# Nanobody replacements against a Marinilabiliaceae polyketide cyclase family protein

The target is a Marinilabiliaceae protein, or possibly one domain of it, annotated as polyketide cyclase / dehydrase and lipid transport.

Target sequence: MTRFESEIKDVNQPASAIYQVLSNFDNFDHLLPEDKISNWQSFGDSCRFEVVGLGQFGLKIVNKDADKMVKYTADGSVPFNFFLWVQLKEIDSSTTKIKVTLDADLNPMLKMVASGPLKKFVGLLAEAIASHTY

The binder is a 116-residue nanobody (VHH), numbered sequentially along its chain rather than by an antibody scheme.

Starting design: EVQLVESGGGQVETGGSLRLSCQASGSISSFLIRAWFRQRPGKEREFVATIFGGDVLTTYGSSVKGRFTISRDNAKSTVYLQMNSLKPEDTAVYYCYALGFEGSSWGQGTQVTVSS

In silico complex, binder last:
């Protein structure tokens, strides 16, 4: 597995508020860009959606640690296996630090063409979580 | 089966610009990753640019960053490489690459020659 990590971000929310969004796809209110995502379907611990220009994708939750971590993987076909997780560390009653990590099973060609974009994706997801309206 | 066809190569003077195109044809309509590589004379094929997912996740090789721009038009199944401020060192055969859920493909290449 090749590992990508975001910068640590400060979120002006208690860990429980962040965890409730991340741990249930029913609560994924506008975390994803509406102009790039369509046909959103949530089944609680899994979801399906379409990415404009790419086709259908799915995610499922594979691990929950209340107020500390949520881990995801693909639900359906993928060109490479991956795990994506968000770690939360509450600093005080109004501030939580987060870090997004992606482990991807990349062969040498995929490392060359996907590593840059995947590192950017991890950073953008961390920014989206930090700027989300809870 | 998917075929990738590059176009837009040719000869240009130092400081000039070219726009390469890579059109996908055949039975596949979308790709997760589209990329450009090049092979300079006497060198191994090297990474130039990639676009992942939709149209926002792009990355460039250090020697071309700031001068080249990758973009895509999914309706035309086409990826572009806008090459500005060209240098003689950019002389190479440029190859497009695509990865989808059913596998990957390479184009046949297009020659770019930058004269001093």
């Amino acid at each position: 597995m090749t590992r990508f990590e975001s910068e640590i971000k400060d979120v002006n929310q208690p860990a429980s508020a962040i965890y409730q969004v991340l741990s249930n796809f029913d609560n994924f209110d506008h975390l994803l860009p509406e102009d790039k995502i369509s046909n959103w379907q949530s089944f609680g611990d899994s979801c399906r959606f379409e990415v404009v220009g790419l086709g259908q994708f799915g995610l499922k939750i594979v691990n929950k640690d209340a107020d500390k971590m949520v881990k995801y993987t693909a639900d359906g076909s993928v060109p490479f296996n991956f795990f994506l997780w968000v770690q939360l560390k509450e600093i005080d009653s109004s501030t939580t630090k987060i870090k997004v990590t992606l482990d991807a099973d990349l062969n040498p060609m995929l490392k060359m063409v996907a590593s840059g974009p995947l590192k950017k994706f991890v950073g953008l997801l961390a920014e989206a979580i930090a700027s989300h309206t809870y | 089966e998917v075929q990738l066809v590059e176009s837009g190569g040719g000869q240009v003077e130092t400081g000039g610009s070219l726009r390469l195109s890579c059109q996908a044809s055949g039975s596949i309509s979308s790709f997760l990753i589209r990329a450009w590589f090049r092979q300079r004379p006497g060198k191994e094929r090297e990474f130039v640019a990639t676009i992942f997912g939709g149209d926002v996740l792009t990355t460039y090789g250090s020697s071309v960053k700031g001068r080249f721009t990758i973009s895509r038009d999914n309706a035309k199944s086409t990826v572009y490489l806008q090459m500005n401020s060209l240098k003689p060192e950019d002389t190479a055969v440029y190859y497009c690459y695509a990865l989808g859920f059913e596998g990957s493909s390479w184009g046949q290449g297009t020659q770019v020659t930058v004269s001093s």

The target site combines a largely hydrophobic helical stretch from Met109 to Leu124, a strand region from Val51 to Phe57, and loops bearing Lys36, Ser77 and Pro79. Every structure here is computed, and every binding outcome is a prediction drawn from a modeled interface, not a measurement. Each trial is compared with the current lead, initially the starting design.

## Trial 1: T59M

Binder Thr59, in CDR2, rests against target Gly116 and Pro117. The T59M replacement is predicted to reduce affinity and is dropped. Met59 makes no steady contact, suggesting that a long, flexible side chain fits this shallow helical surface poorly.

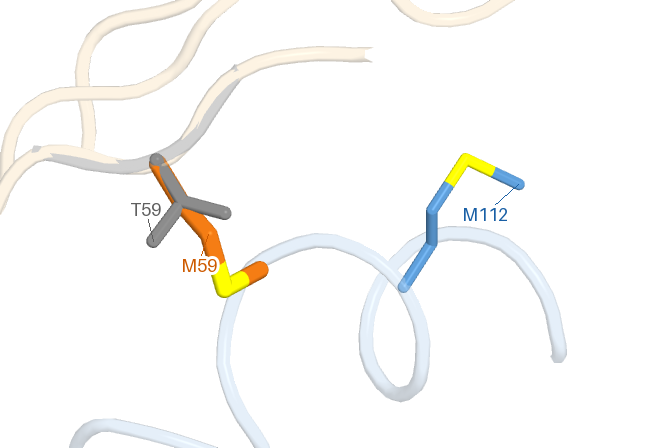
T59M near target Met112, with the old side chain gray, the new one orange and target residues blue. These views use one predicted model apiece and draw its polar contacts as dashes; the discussion ignores those that don't recur across predictions.

## Trial 2: L57Y

Binder Leu57, in CDR2, lies against target Pro117, Lys120 and Phe121. Against the current lead, L57Y loses on predicted affinity and is set aside. The complex cannot be modeled reliably; a rigid aromatic ring may be too bulky here.

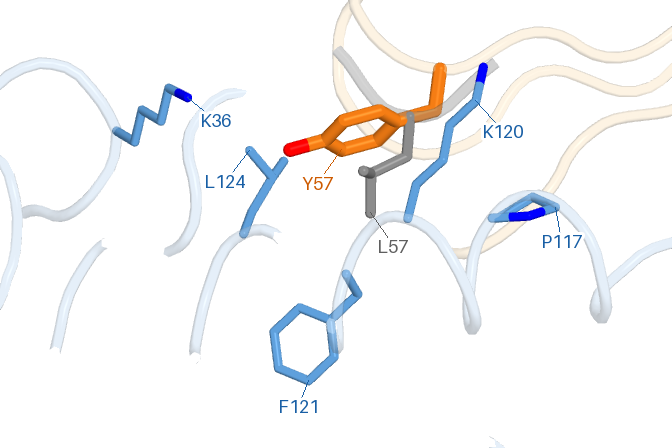
L57Y with target Lys36, Pro117, Lys120, Phe121 and Leu124.

## Trial 3: T50K

Binder Thr50, in CDR2, touches target Val113 and Pro117 and hydrogen-bonds to the Val113 backbone. Introducing T50K sharply decreases predicted affinity, so threonine stays. No dependable binding geometry emerges. Lysine probably forfeits the short-range hydrogen bond while pushing a charge against nonpolar residues.

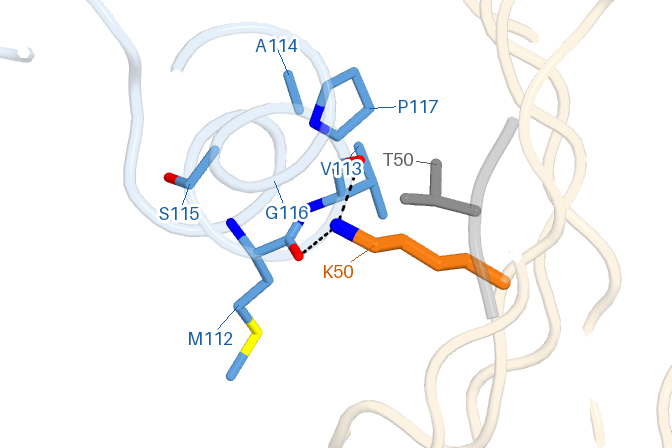
T50K beside target residues Met112 through Pro117.

## Trial 4: F52N and L57I

In binder CDR2, Phe52 contacts target Pro117 and Leu118, while Leu57 contacts Pro117, Lys120 and Phe121. If F52N and L57I are made, binding is expected to be much poorer, and neither is kept. The binder's placement is uncertain. Polar asparagine may strip away hydrophobic contact, or isoleucine's branching may fit badly; the effects cannot be separated.

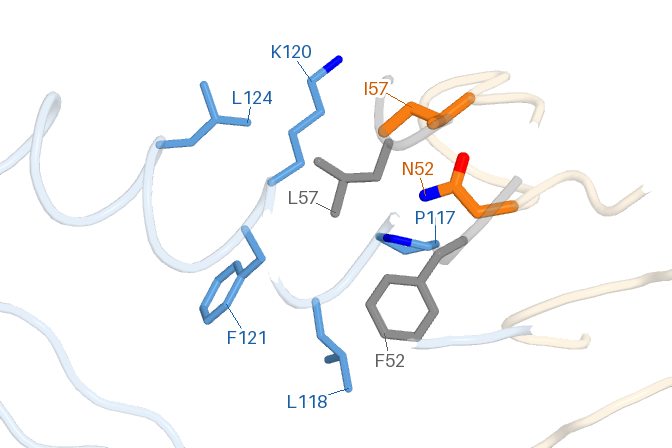
F52N and L57I with target Pro117, Leu118, Lys120, Phe121 and Leu124.

## Trial 5: D55L and G100S

Binder Asp55, in CDR2, forms a salt bridge with target Lys36, and binder Gly100, in CDR3, grazes target Pro79. The D55L and G100S pair is roughly neutral for predicted affinity and is not adopted. Leu55 meets target Lys36 and Phe121, binder Leu57 reaches target Leu124, and Ser100 remains marginal. New nonpolar contact may offset the lost salt bridge.

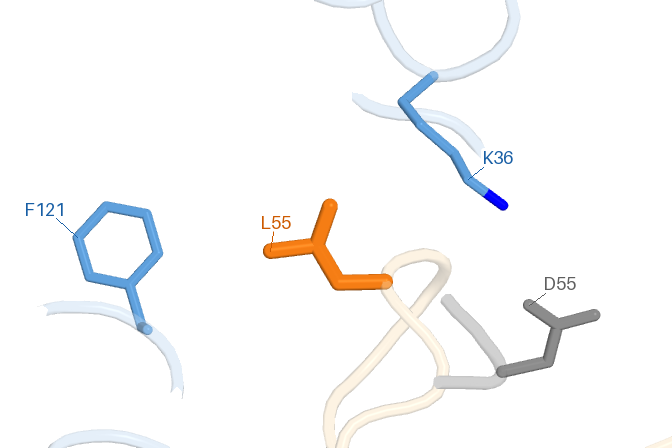
D55L with target Lys36 and Phe121.

## Trial 6: G53S and G100F

Binder Gly53, in CDR2, only brushes target Leu54, as binder Gly100 does target Pro79. The G53S and G100F variant falls behind the current lead on predicted affinity and is discarded. Without a trustworthy model of the complex, the cause is unclear, though either replacement could disturb a loop shape that glycine allows.

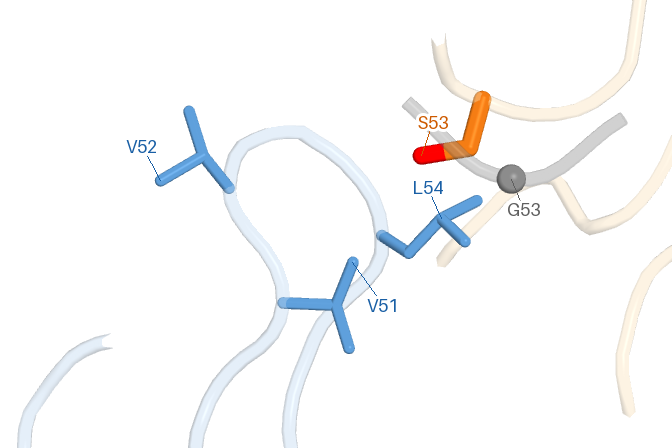
G53S with target Val51, Val52 and Leu54.

## Trial 7: L32G and Y97S

Binder Leu32, in CDR1, contacts target Phe57 and Pro79; binder Tyr97, in CDR3, covers target Met109 and Val113. Introducing L32G and Y97S greatly decreases predicted affinity, so both are dropped. The binder finds no well-defined position. Removing hydrophobic bulk from two parts of the interface is the likely cause, with each share unknown.

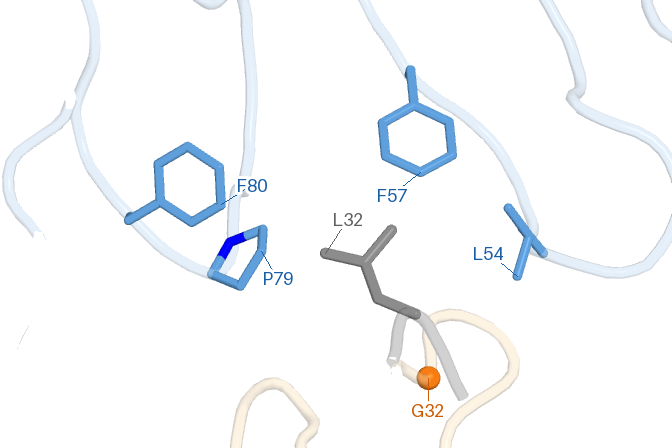
L32G with target Leu54, Phe57, Pro79 and Phe80.

## Trial 8: F52M

Binder Phe52 sits against target Pro117 and Leu118. With F52M, binding is predicted to be better, and this variant becomes the current lead. Met52 touches the same residues, so the contacts alone do not explain the gain. A flexible, still hydrophobic chain may follow the helix more closely than a ring.

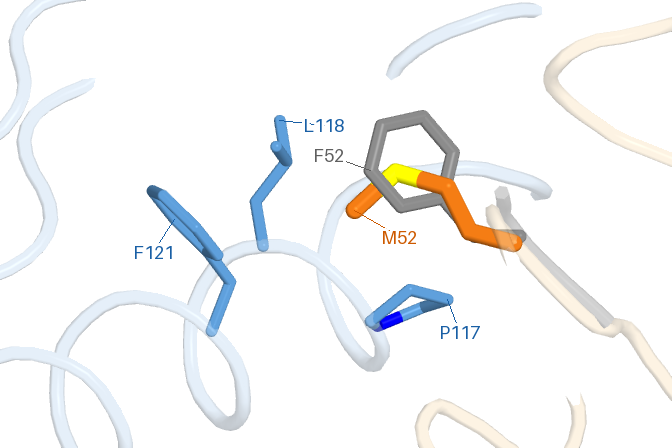
F52M with target Pro117, Leu118 and Phe121.

## Trial 9: G53Y

Binder Gly53 has only glancing contact with target Leu54. The G53Y replacement is about neutral for predicted affinity, and glycine stays. Tyr53 touches target Lys36, Val51, Val52 and Leu54 and hydrogen-bonds to the Val52 backbone. However, binder Leu32 leaves target Phe57 and Pro79, and binder Asp55 loses its salt bridge. Gains and losses appear to cancel.

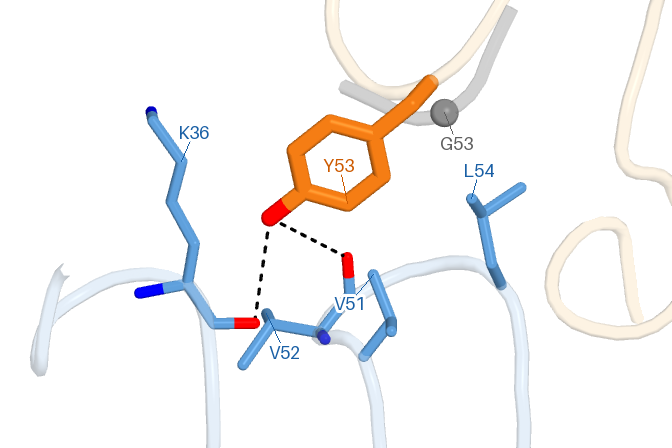
G53Y with target Lys36, Val51, Val52 and Leu54.

## Trial 10: F31G

Binder Phe31, in CDR1, scarcely reaches target Leu54. The F31G variant roughly ties the current lead on predicted affinity and is not retained. Gly31 is equally peripheral, suggesting that the ring contributes little to the interface.

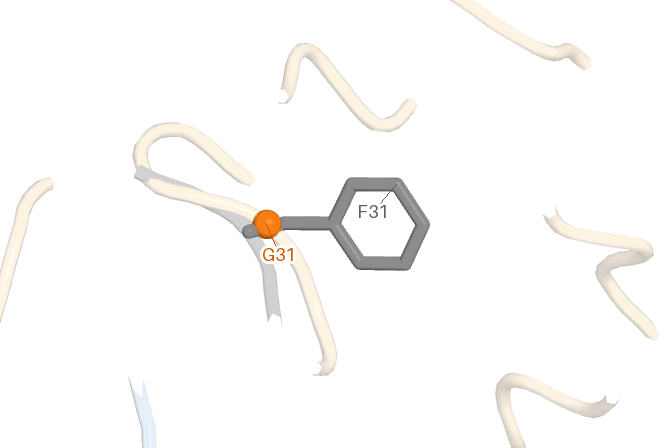
F31G, with no target residue close enough to be drawn.

## Trial 11: G54I and F101R

Binder Gly54, in CDR2, skims target Leu54, while binder Phe101, in CDR3, contacts target Phe57, Ser77, Val78 and Pro79. Introducing G54I and F101R increases predicted affinity, and both enter the current lead.

Ile54 now meets target Lys36. Arg101 still touches target Phe57 and Ser77 and adds hydrogen bonds to the backbones of Gln56 and Ser77. Arginine's long chain and hydrogen-bond donors plausibly suit this exposed backbone, but either replacement could drive the gain.

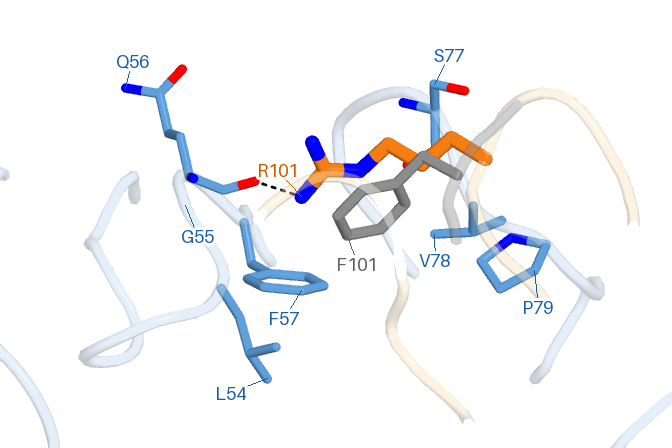
F101R with target Leu54 through Phe57 and Ser77 through Pro79.

## Trial 12: L32I and I33Y

In the current lead's CDR1, Leu32 touches target Pro79, and Ile33 touches target Val113 and Ala114. If L32I and I33Y are made, binding is expected to be far poorer, so the lead stands.

Both keep their partners, with Ile32 adding target Phe57 and Tyr33 adding target Phe80 and Pro117. Binder Leu57, however, loses target Phe121. The larger ring might wedge the surfaces apart, but the contacts do not account for so large a drop or assign it to one replacement.

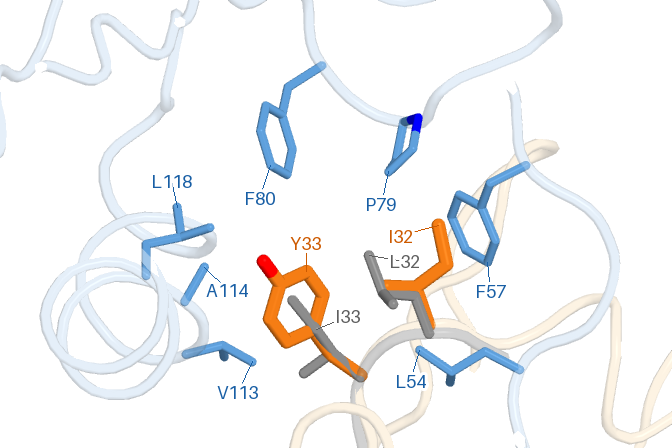
L32I and I33Y with target Leu54, Phe57, Pro79, Phe80, Val113, Ala114 and Leu118.

## Trial 13: T59D

Binder Thr59 still rests against target Gly116 and Pro117. The T59D replacement enhances predicted affinity and is carried forward. Asp59 touches only Gly116, while binder framework residue Phe47 gains target Val113, and binder Asn74 hydrogen-bonds to the target Val52 backbone. A short polar side chain may let the binder settle in a way that methionine does not; no new salt bridge explains the gain.

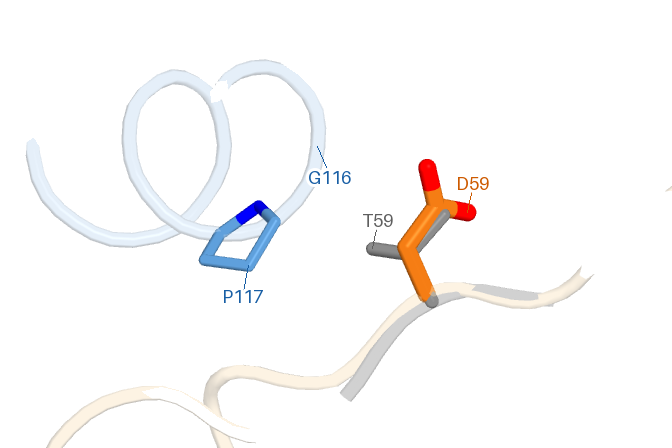
T59D with target Gly116 and Pro117.

## Trial 14: A35V and R101Q

Binder Ala35, in CDR1, lightly touches target Val113; binder Arg101 contacts target Ser77 and hydrogen-bonds to the Gln56 and Ser77 backbones. The A35V and R101Q variant about matches the current lead on predicted affinity and is not kept.

Val35 meets Val113 more fully, while Gln101 still touches Ser77 but lacks the hydrogen bonds. Binder Ile33, Leu99 and Trp106 lose target Ala114, Pro79 and Met109, respectively. Valine may compensate for these losses, or the hydrogen bonds may matter only modestly.

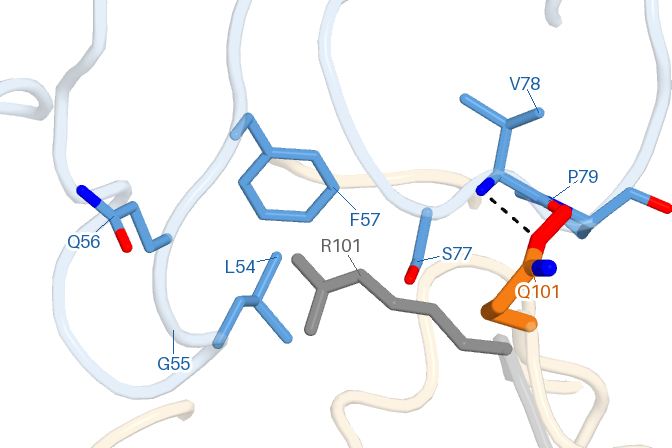
R101Q with target Leu54 through Phe57 and Ser77 through Pro79.

## Trial 15: D55L

In the current lead, binder Asp55 only grazes target Lys36. Introducing D55L alone decreases predicted affinity, and the lead is unchanged. Leu55 reaches target Phe121, and binder Ile54 shifts from target Lys36 to Phe57. Binder Asn74 loses its hydrogen bond to target Val52, and binder Arg101 no longer lies against target Ser77. In this setting, accommodating leucine seems to cost more than it returns.

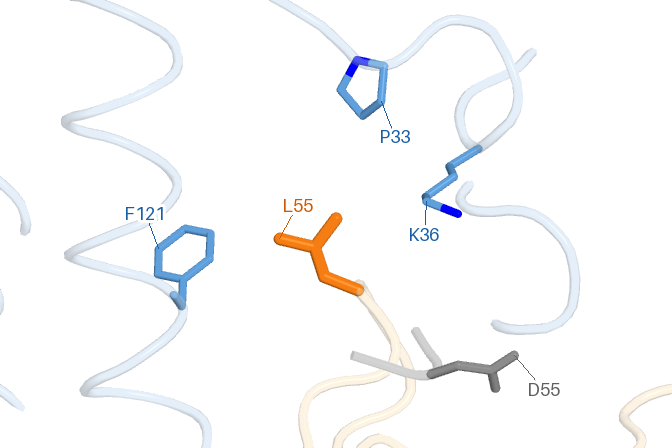
D55L with target Pro33, Lys36 and Phe121.

## Trial 16: G53A and D55L

Binder Gly53 and Asp55 make only faint contact with target Leu54 and Lys36, respectively. If G53A and D55L are made together, binding is predicted to be better, and both are kept.

Ala53 brushes target Val51 through Leu54, while Leu55 nestles among target Pro33, Lys36, Phe121 and Leu124. Binder Leu32 and Ile54 gain target Leu54, and binder Phe31 forms a backbone-to-backbone hydrogen bond with target Gly53. Ile54 gives up target Lys36, and binder Asn74 loses its Val52 hydrogen bond and its contact with target Gly53.

Alanine is the only difference from trial 15, so it may shape CDR2 to seat leucine more fully. G53A is not tested alone.

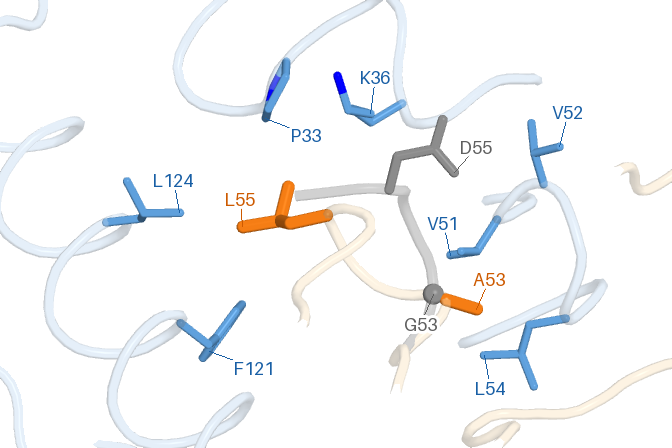
G53A and D55L with target Pro33, Lys36, Val51, Val52, Leu54, Phe121 and Leu124.

## The resulting design

The best design overall comes from trial 16 and carries F52M, G53A, G54I, D55L, T59D and F101R. Its interface is modeled with confidence, and its predicted binding is far better than that of the starting design.

Final sequence: EVQLVESGGGQVETGGSLRLSCQASGSISSFLIRAWFRQRPGKEREFVATIMAILVLTDYGSSVKGRFTISRDNAKSTVYLQMNSLKPEDTAVYYCYALGREGSSWGQGTQVTVSS

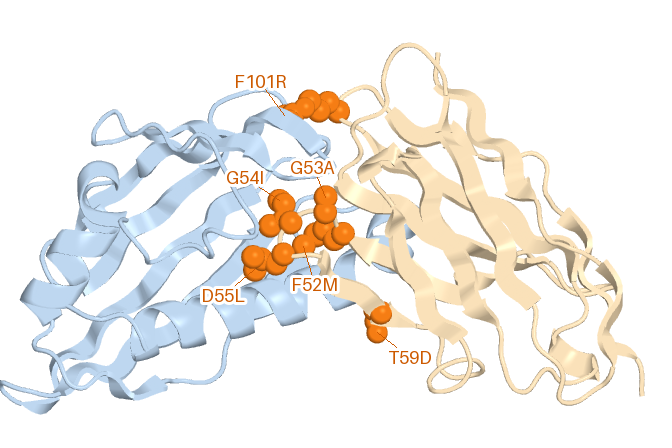
The whole final complex, with the target pale blue, the binder pale orange and side chains that differ from the start as orange spheres.

## What this target wants from a binder

The predictions favor broad hydrophobic coverage of the target's helical stretch. Binder Ile33, Phe37, Phe47, Tyr97, Leu99 and Trp106 cover the region from target Met109 to Ala114, although none is tested alone. Further along, the models favor small, hydrogen-bonding Thr50 at target Val113, flexible Met52 at target Pro117 and Leu118, Leu57 beside target Phe121, and short, polar Asp59 at target Gly116.

Toward the target's strands and loops, the favored binder has aliphatic Leu32 and Ile54, with Leu55 accompanied by Ala53. Binder Arg101 supplies hydrogen bonds to the target backbone, though its separate benefit is unresolved.

The predictions disfavor binder lysine at 50, tyrosine at 57 and methionine at 59, along with the pairs F52N with L57I, G53S with G100F, L32G with Y97S, and L32I with I33Y. They also caution against adding contacts at the expense of existing ones: a new side chain has to be judged together with its neighbors.